The target is the CRISPR-associated endoribonuclease Cas2 from Ferroacidibacillus organovorans: MAIGRSFYLICYDIRDQKRWRKCHKLLKSYGAPLQYSIFQCHLSKTTMSKLRWELSVIFAEEDSLLIAPIHDADVNRIVQWNVKNIIEKKEDRFKLF

The starting binder is a nanobody: EVQLLESGGGLVQPGGSLRLSCAASGRTSSIHMMAWFRQAPGKERELVSEIYKVGMIFYADSVKGRFTISRDNSKNTLYLQMNSLKPEDTAVYYCNAMTLEDGIVDEYWGQGTLVTVSS

This is the structural model for those sequences.
């Protein structure tokens, strides 16, 4: 029953503006921008594998990529200031009575 | 259309090293990604490492820091250097390639090579 998803920060440094825009558009379909070239995503391992493939089609050898998984317990510990799309753990369907 | 042939498997002591090779032949120019997978007895096949045409590399958590994927494009050969081997690494190791041509993706597998880590 468990479809495990993890939070990821996806940071990229792309030297070509056309490739940069393609990467940005792709990542908007998976998550939300945090900074100019940094996205948050909440994805399963299977979906992350698909994203790695799609990024590899866009990237050139001079580009760089960081994909940082964030453990669920640490998401709410992230210090955020002046962030457009705040990182937060999604509301759990589990209810306290 | 792509043929993959693994070699380099064998019996090794814990803490030892092995280097696996995978020779690719056929329409190798369309290869976009090559990977190593492994399957231990009674377990599902699992991804070990990927290397993409552009040079991106991924490692599974269980092997990161111990295994190194690399390739020699002049020989169309993929390598997996396996250091600090553990009994848990015992598995059949498979070479995998994915091609991309005109938006069409195809996947190819080798026959596998057995790695046994045992004292």
């Amino acid at each position: 029953m468990a479809i495990g998803r993890s939070f990821y920060l996806i940071c990229y440094d792309i030297r070509d503006q056309k490739r940069w825009r393609k990467c940005h558009k792709l990542l908007k379909s998976y998550g939300a921008p945090l900074q100019y070239s940094i996205f948050q995503c909440h994805l399963s391992k299977t979906t992350m594998s698909k994203l790695r493939w799609e990024l590899s089609v866009i990237f050139a050898e001079e580009d760089s990529l960081l994909i940082a998984p964030i453990h669920d317990a640490d998401v709410n510990r992230i210090v955020q200031w002046n962030v457009k799309n705040i990182i937060e753990k999604k509301e759990d369907r589990f209810k306290l009575f | 259309e792509v043929q993959l042939l693994e070699s380099g498997g064998g019996l090794v002591q814990p803490g030892g090293s092995l280097r696996l090779s995978c020779a690719a032949s056929g329409r190798t120019s369309s290869i976009h990604m090559m990977a190593w997978f492994r399957q231990a007895p009674g377990k599902e096949r699992e991804l070990v490492s990927e290397i993409y045409k552009v040079g991106m590399i991924f490692y599974a958590d269980s092997v990161k820091g111990r295994f190194t994927i690399s390739r020699d494009n002049s020989k169309n050969t993929l390598y997996l250097q396996m250091n600090s081997l553990k009994p848990e690494d015992t598995a059949v190791y498979y070479c995998n390639a994915m091609t991309l041509e005109d938006g069409i993706v195809d996947e190819y597998w080798g026959q596998g090579t057995l790695v046994t880590v045992s004292s």

The site centers on a target helix bearing Arg52, Trp53, Ser56 and Val57, beside a loop and a strand carrying Leu65. Residues are numbered sequentially along each chain, not by an antibody scheme. All structures and binding effects here are computed, and none has been tested by experiment. Each design is made from, and compared with, the best so far, called the incumbent.

## Design 1

What happens when the binder's Met56, in CDR2, goes to Ser?

The swap is predicted to be very damaging, leaving no reliable pose. Methionine lay against the target's Ser56 and Leu65, and a short, polar serine probably cannot replace that nonpolar contact.

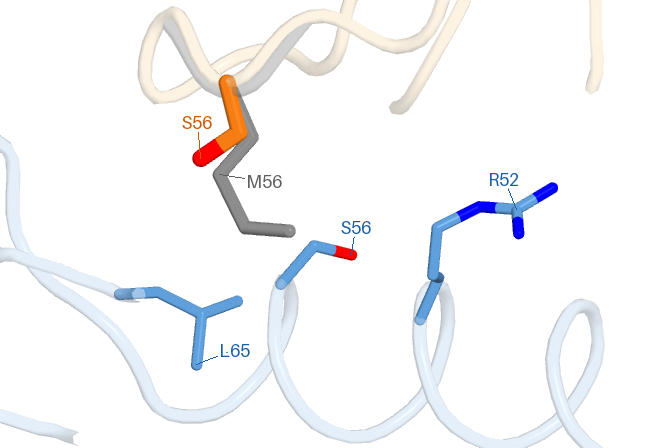
Met56 to Ser, overlaid on the earlier pose near target Arg52, Ser56 and Leu65, with the old side chain gray, the new orange and target residues blue. Only one of the repeated predictions is pictured each time, with dashes for its possible hydrogen bonds; the text goes by what most predictions agree on, which may be fewer bonds.

## Design 2

How does swapping the binder's Tyr52 to Trp, also in CDR2, fare?

It is expected to help, and becomes the incumbent. Tyrosine touched the target's Arg52, Trp53 and Ser56. Tryptophan gives up Trp53 but reaches Leu55, Phe59 and Leu65, a hydrophobic patch suited to its larger ring. That apparently outweighs losing the hydrogen bond from binder His32 and the contact from binder Met56, both to target Ser56.

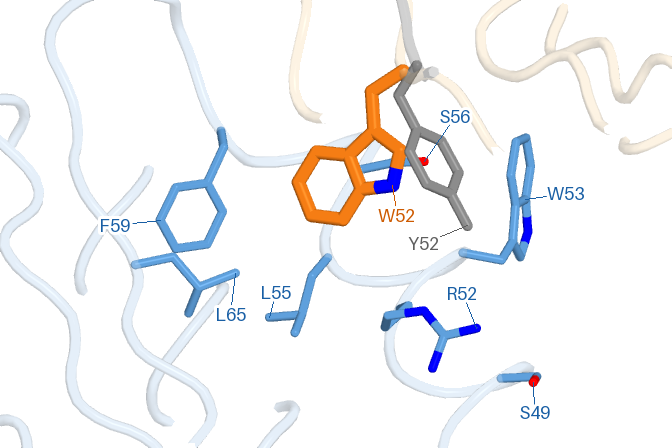
Tyr52 to Trp, with target Arg52, Trp53, Leu55, Ser56, Phe59 and Leu65.

## Design 3

What if the binder takes Glu50 to Ala in CDR2 and Leu100 to Phe in CDR3?

The pair is expected to hurt badly, and no dependable complex emerges. Alanine cannot keep glutamate's salt bridge to target Arg52, while phenylalanine adds bulk where leucine met target Val57. Either could be responsible.

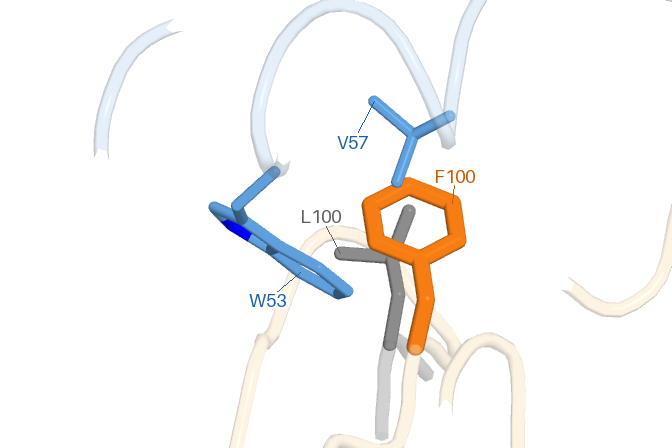
Leu100 to Phe, overlaid on the earlier pose beside target Trp53 and Val57.

## Design 4

Does it matter if the binder's Met98, in CDR3, changes to Lys?

The swap is predicted to be advantageous and is carried forward. Both side chains rest against target Trp53, and binder Val54 now meets target Glu61. Lysine may combine hydrocarbon packing with a cation's attraction to the aromatic ring, though the contacts do not establish this.

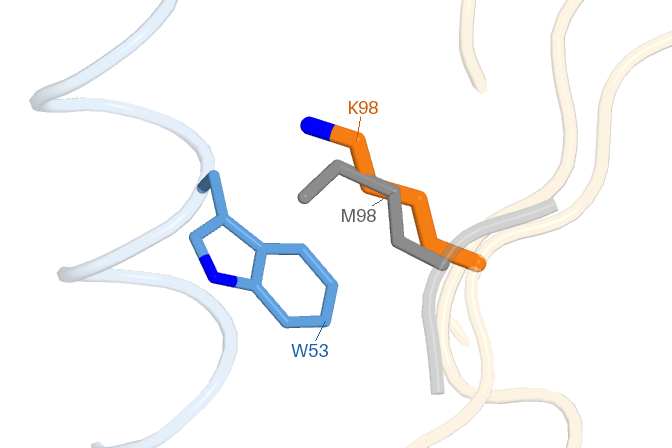
Met98 to Lys, beside target Trp53.

## Design 5

With Lys98 in place, what comes of returning binder Trp52 to Tyr?

This is expected to hurt. Tyrosine regains target Trp53, and several binder contacts with target Ser56 form, but Leu55, Phe59 and Leu65 slip out of its reach. Binder Val54 also leaves target Glu61. The hydrophobic patch seems the more valuable partner.

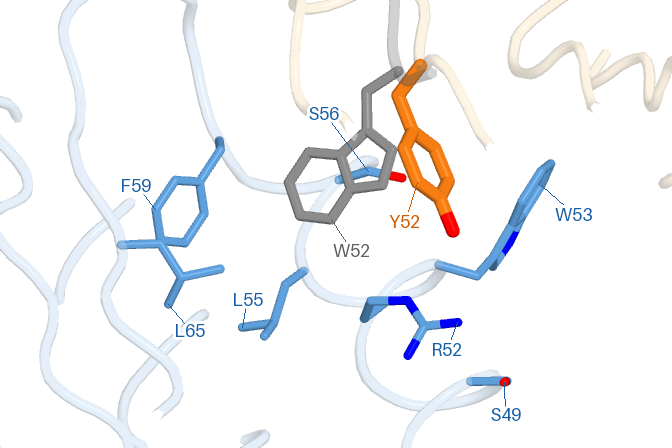
Trp52 to Tyr, with target Arg52, Trp53, Leu55, Ser56, Phe59 and Leu65.

## Design 6

The binder's Phe58 sits in CDR2. How does Phe58 to Asp compare?

It is predicted to be damaging. Phenylalanine lay against target Arg52, and aspartate keeps contact and adds a salt bridge, while binder His32 loses its hold on target Ser56. Because binder Glu50 already pairs with that arginine, another acid may be worth less than an aromatic face.

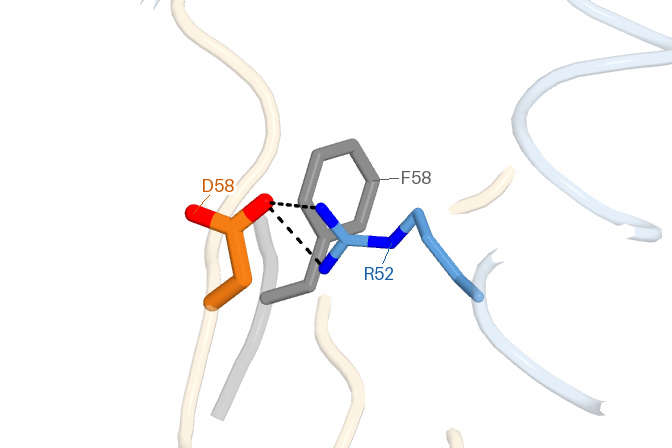
Phe58 to Asp, beside target Arg52.

## Design 7

What does Glu50 to Thr do to the binder on its own?

The swap is expected to hurt severely, and the pose becomes uncertain. Threonine is shorter and uncharged, so the likely cause is the lost salt bridge to target Arg52.

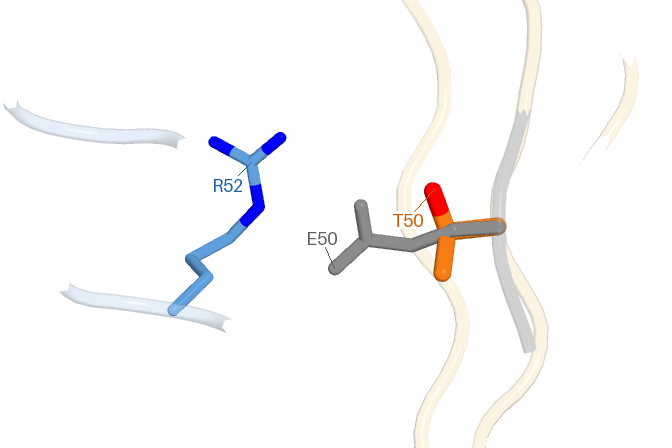
Glu50 to Thr, overlaid on the earlier pose beside target Arg52.

## Design 8

How does the binder take His32 to Ile in CDR1 with Val105 to Phe in CDR3?

Together they are predicted to be highly damaging. Isoleucine keeps target Trp53 and Val57 but loses Ser56, whose backbone accepted a hydrogen bond from histidine. Phenylalanine touches Trp53 as valine did, and binder Val54 leaves target Glu61. Lost polar contact or crowding could be at fault, and the swaps cannot be judged separately.

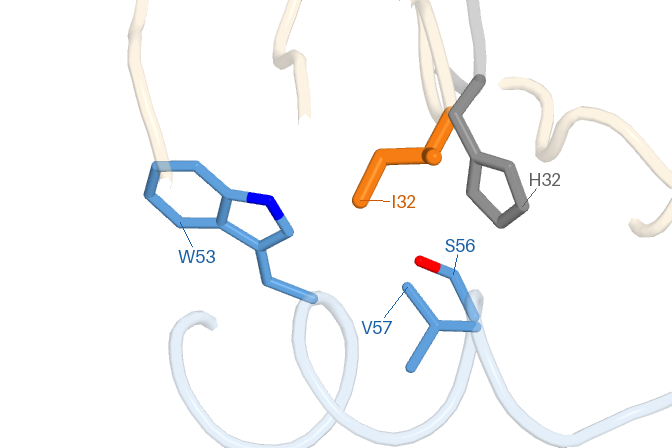
His32 to Ile, with target Trp53, Ser56 and Val57.

## Design 9

What follows from the binder swaps Glu50 to Gln and Phe58 to Tyr?

This design is expected to hurt binding greatly. Tyrosine still lies against target Arg52, but glutamine offers it a neutral hydrogen bond in place of the salt bridge. Design 7 makes the missing charge the likelier cause, though tyrosine's hydroxyl may contribute.

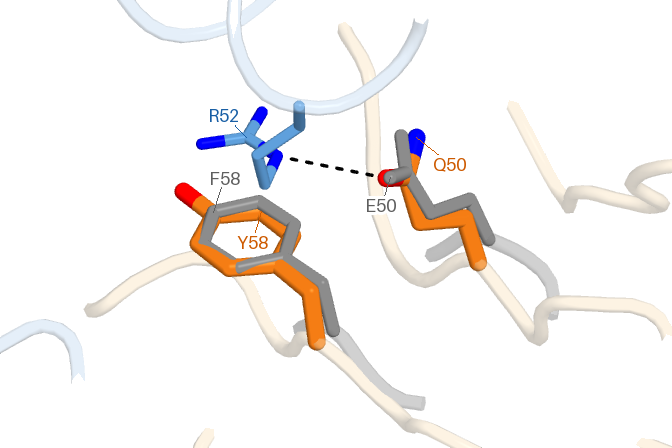
Glu50 to Gln and Phe58 to Tyr, around target Arg52.

## Design 10

Where does binder Trp52 to Leu lead?

The swap is predicted to be very damaging. Leucine touches only target Trp53 and Ser56, giving up Arg52, Leu55, Phe59 and Leu65, although binder Met56 picks up Leu65. Being hydrophobic seems insufficient here without tryptophan's breadth.

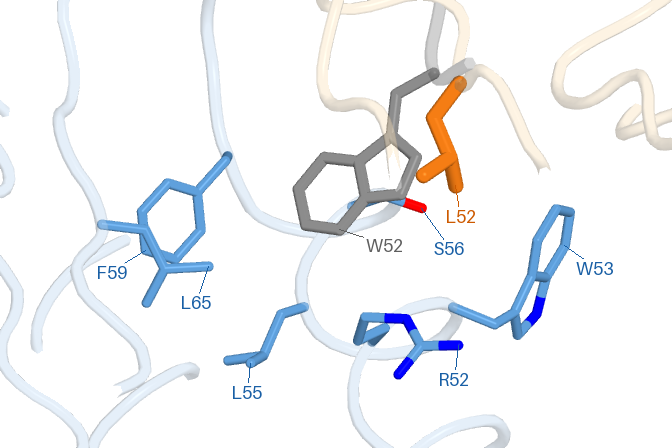
Trp52 to Leu, with target Arg52, Trp53, Leu55, Ser56, Phe59 and Leu65.

## Design 11

What about Val54 to Arg in the binder's CDR2, together with Lys98 to Arg?

These swaps are expected to hurt a great deal, with no trustworthy pose remaining. Valine sat against Ala60 and Glu61 in the target's loop, and lysine against Trp53. Arginine could in principle suit either an acid or a ring, but its bulk may not fit at one or both positions.

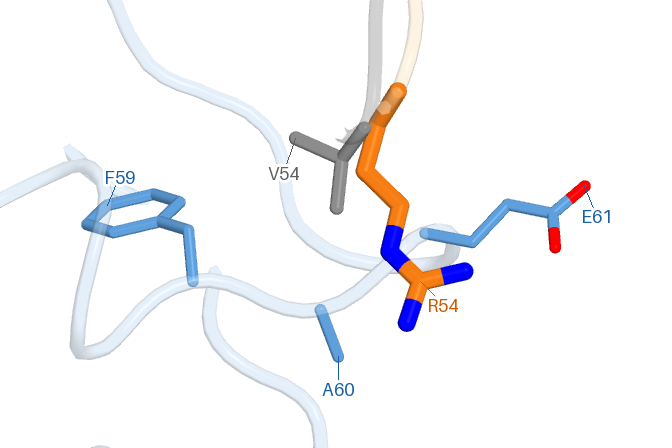
Val54 to Arg, overlaid on the earlier pose near target Phe59, Ala60 and Glu61.

## Design 12

What is the effect of binder Leu100 to Ile?

It is predicted to be tolerated, with little change, so the incumbent stays. Isoleucine keeps target Val57 and adds Trp53. The similar size and hydrophobicity may explain why the added contact brings no clear gain.

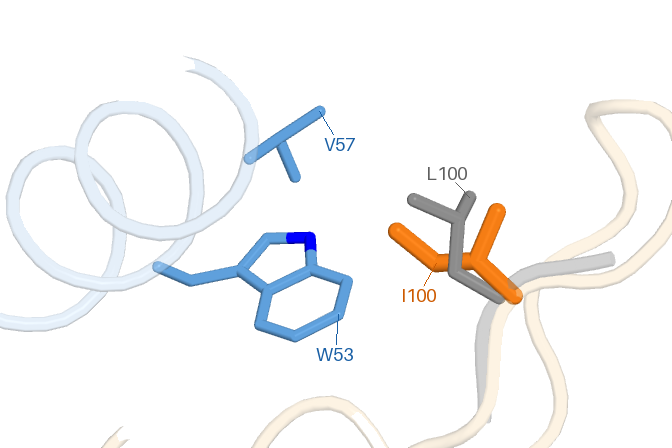
Leu100 to Ile, with target Trp53 and Val57.

## Design 13

How does the binder respond to Phe58 to Glu?

The swap is predicted to be severely damaging, and no convincing pose is found. Like aspartate, glutamate removes the ring beside target Arg52 and may put unwelcome charge near binder Glu50. The contacts do not explain why it fares worse.

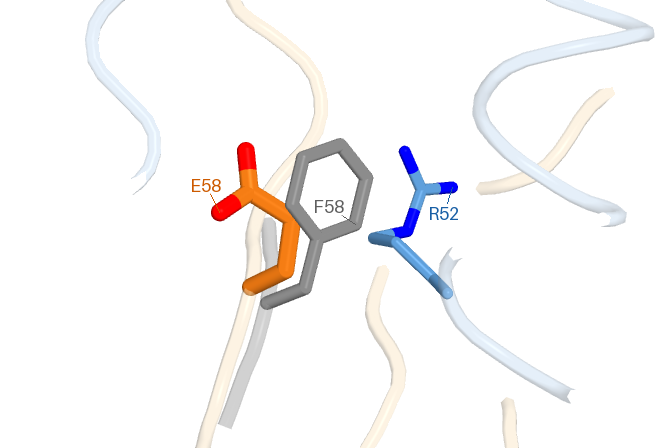
Phe58 to Glu, overlaid on the earlier pose beside target Arg52.

## Design 14

What results from binder Phe58 to Trp combined with Leu100 to Met?

The pair is predicted to be advantageous, giving a new incumbent. Tryptophan offers target Arg52 a broader aromatic face, and flexible methionine touches target Trp53 as well as Val57. Binder His32 loses its hydrogen bond and packing with target Ser56, so these appear dispensable. Neither swap can be credited alone.

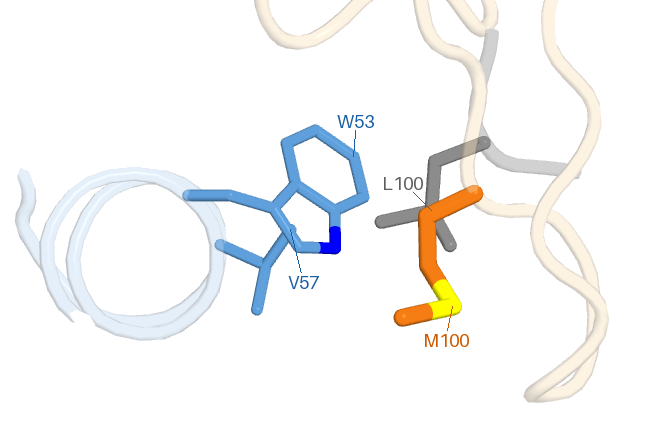
Leu100 to Met, with target Trp53 and Val57.

## Design 15

What changes with Met33 to Tyr in the binder's CDR1?

This is predicted to be tolerated, without a clear gain, and is not kept. Tyrosine contacts target Trp53 just as methionine did, suggesting that either a ring or a flexible chain can serve.

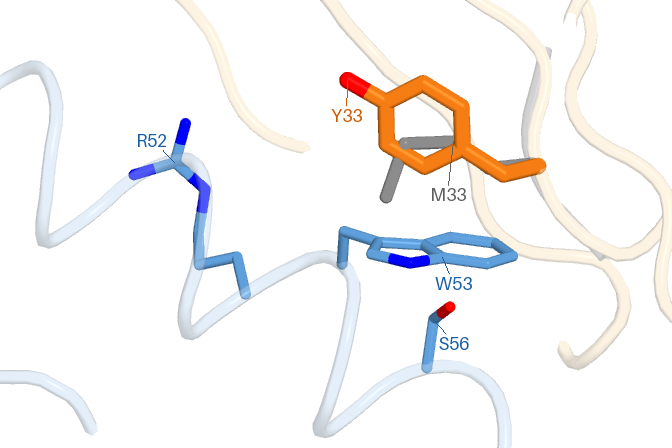
Met33 to Tyr, near target Arg52, Trp53 and Ser56.

## Design 16

How do binder His32 to Phe and Glu50 to Lys play out?

They are expected to hurt heavily, leaving the pose unresolved. Lysine puts a positive charge where glutamate paired with target Arg52, so repulsion is plausible. Phenylalanine replaces histidine against target Trp53 and Val57, and its own effect is unknown.

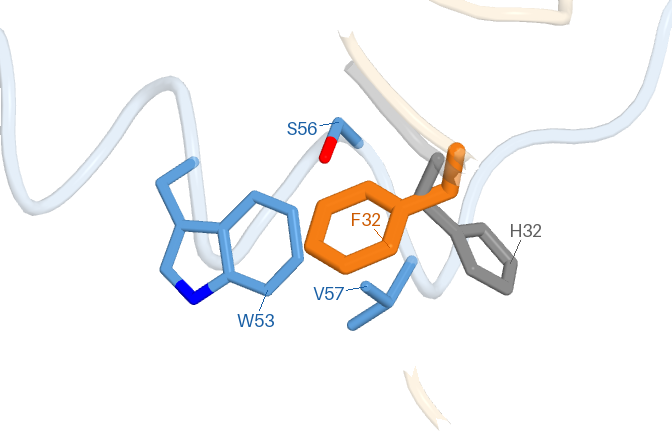
His32 to Phe, overlaid on the earlier pose near target Trp53, Ser56 and Val57.

## What the target wants

Design 14 is the best overall, carrying Tyr52 to Trp, Phe58 to Trp, Met98 to Lys and Leu100 to Met. Its interface is modeled with confidence, and it is predicted to bind far better than the start.

Its sequence is: EVQLLESGGGLVQPGGSLRLSCAASGRTSSIHMMAWFRQAPGKERELVSEIWKVGMIWYADSVKGRFTISRDNSKNTLYLQMNSLKPEDTAVYYCNAKTMEDGIVDEYWGQGTLVTVSS

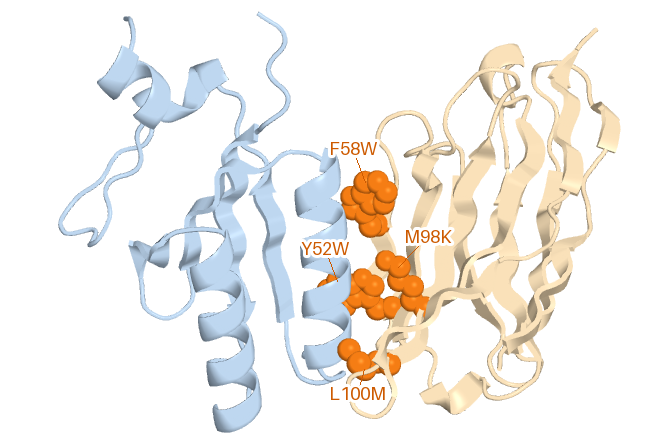
The final complex, with the target pale blue, the binder pale orange and side chains that differ from the start as orange spheres.

The predictions favor surrounding target Arg52 with an acid at binder position 50 and an aromatic ring at 58. They favor tryptophan at binder 52, reaching the target's Leu55, Phe59 and Leu65. Around target Trp53 and Val57, the preferred binder has Lys98 and a nonpolar chain at 100, supported by His32, Val105 and either Met or Tyr at 33. Binder Val54 covers the target's loop.

The models argue against removing the binder's Glu50, shrinking Trp52, placing an acid at 58 or putting serine at 56, a swap tried only in the starting design. Ile or Phe at 32, Arg at 54 or 98, and Phe at 100 or 105 also call for caution, although each was predicted to hurt only as part of a pair.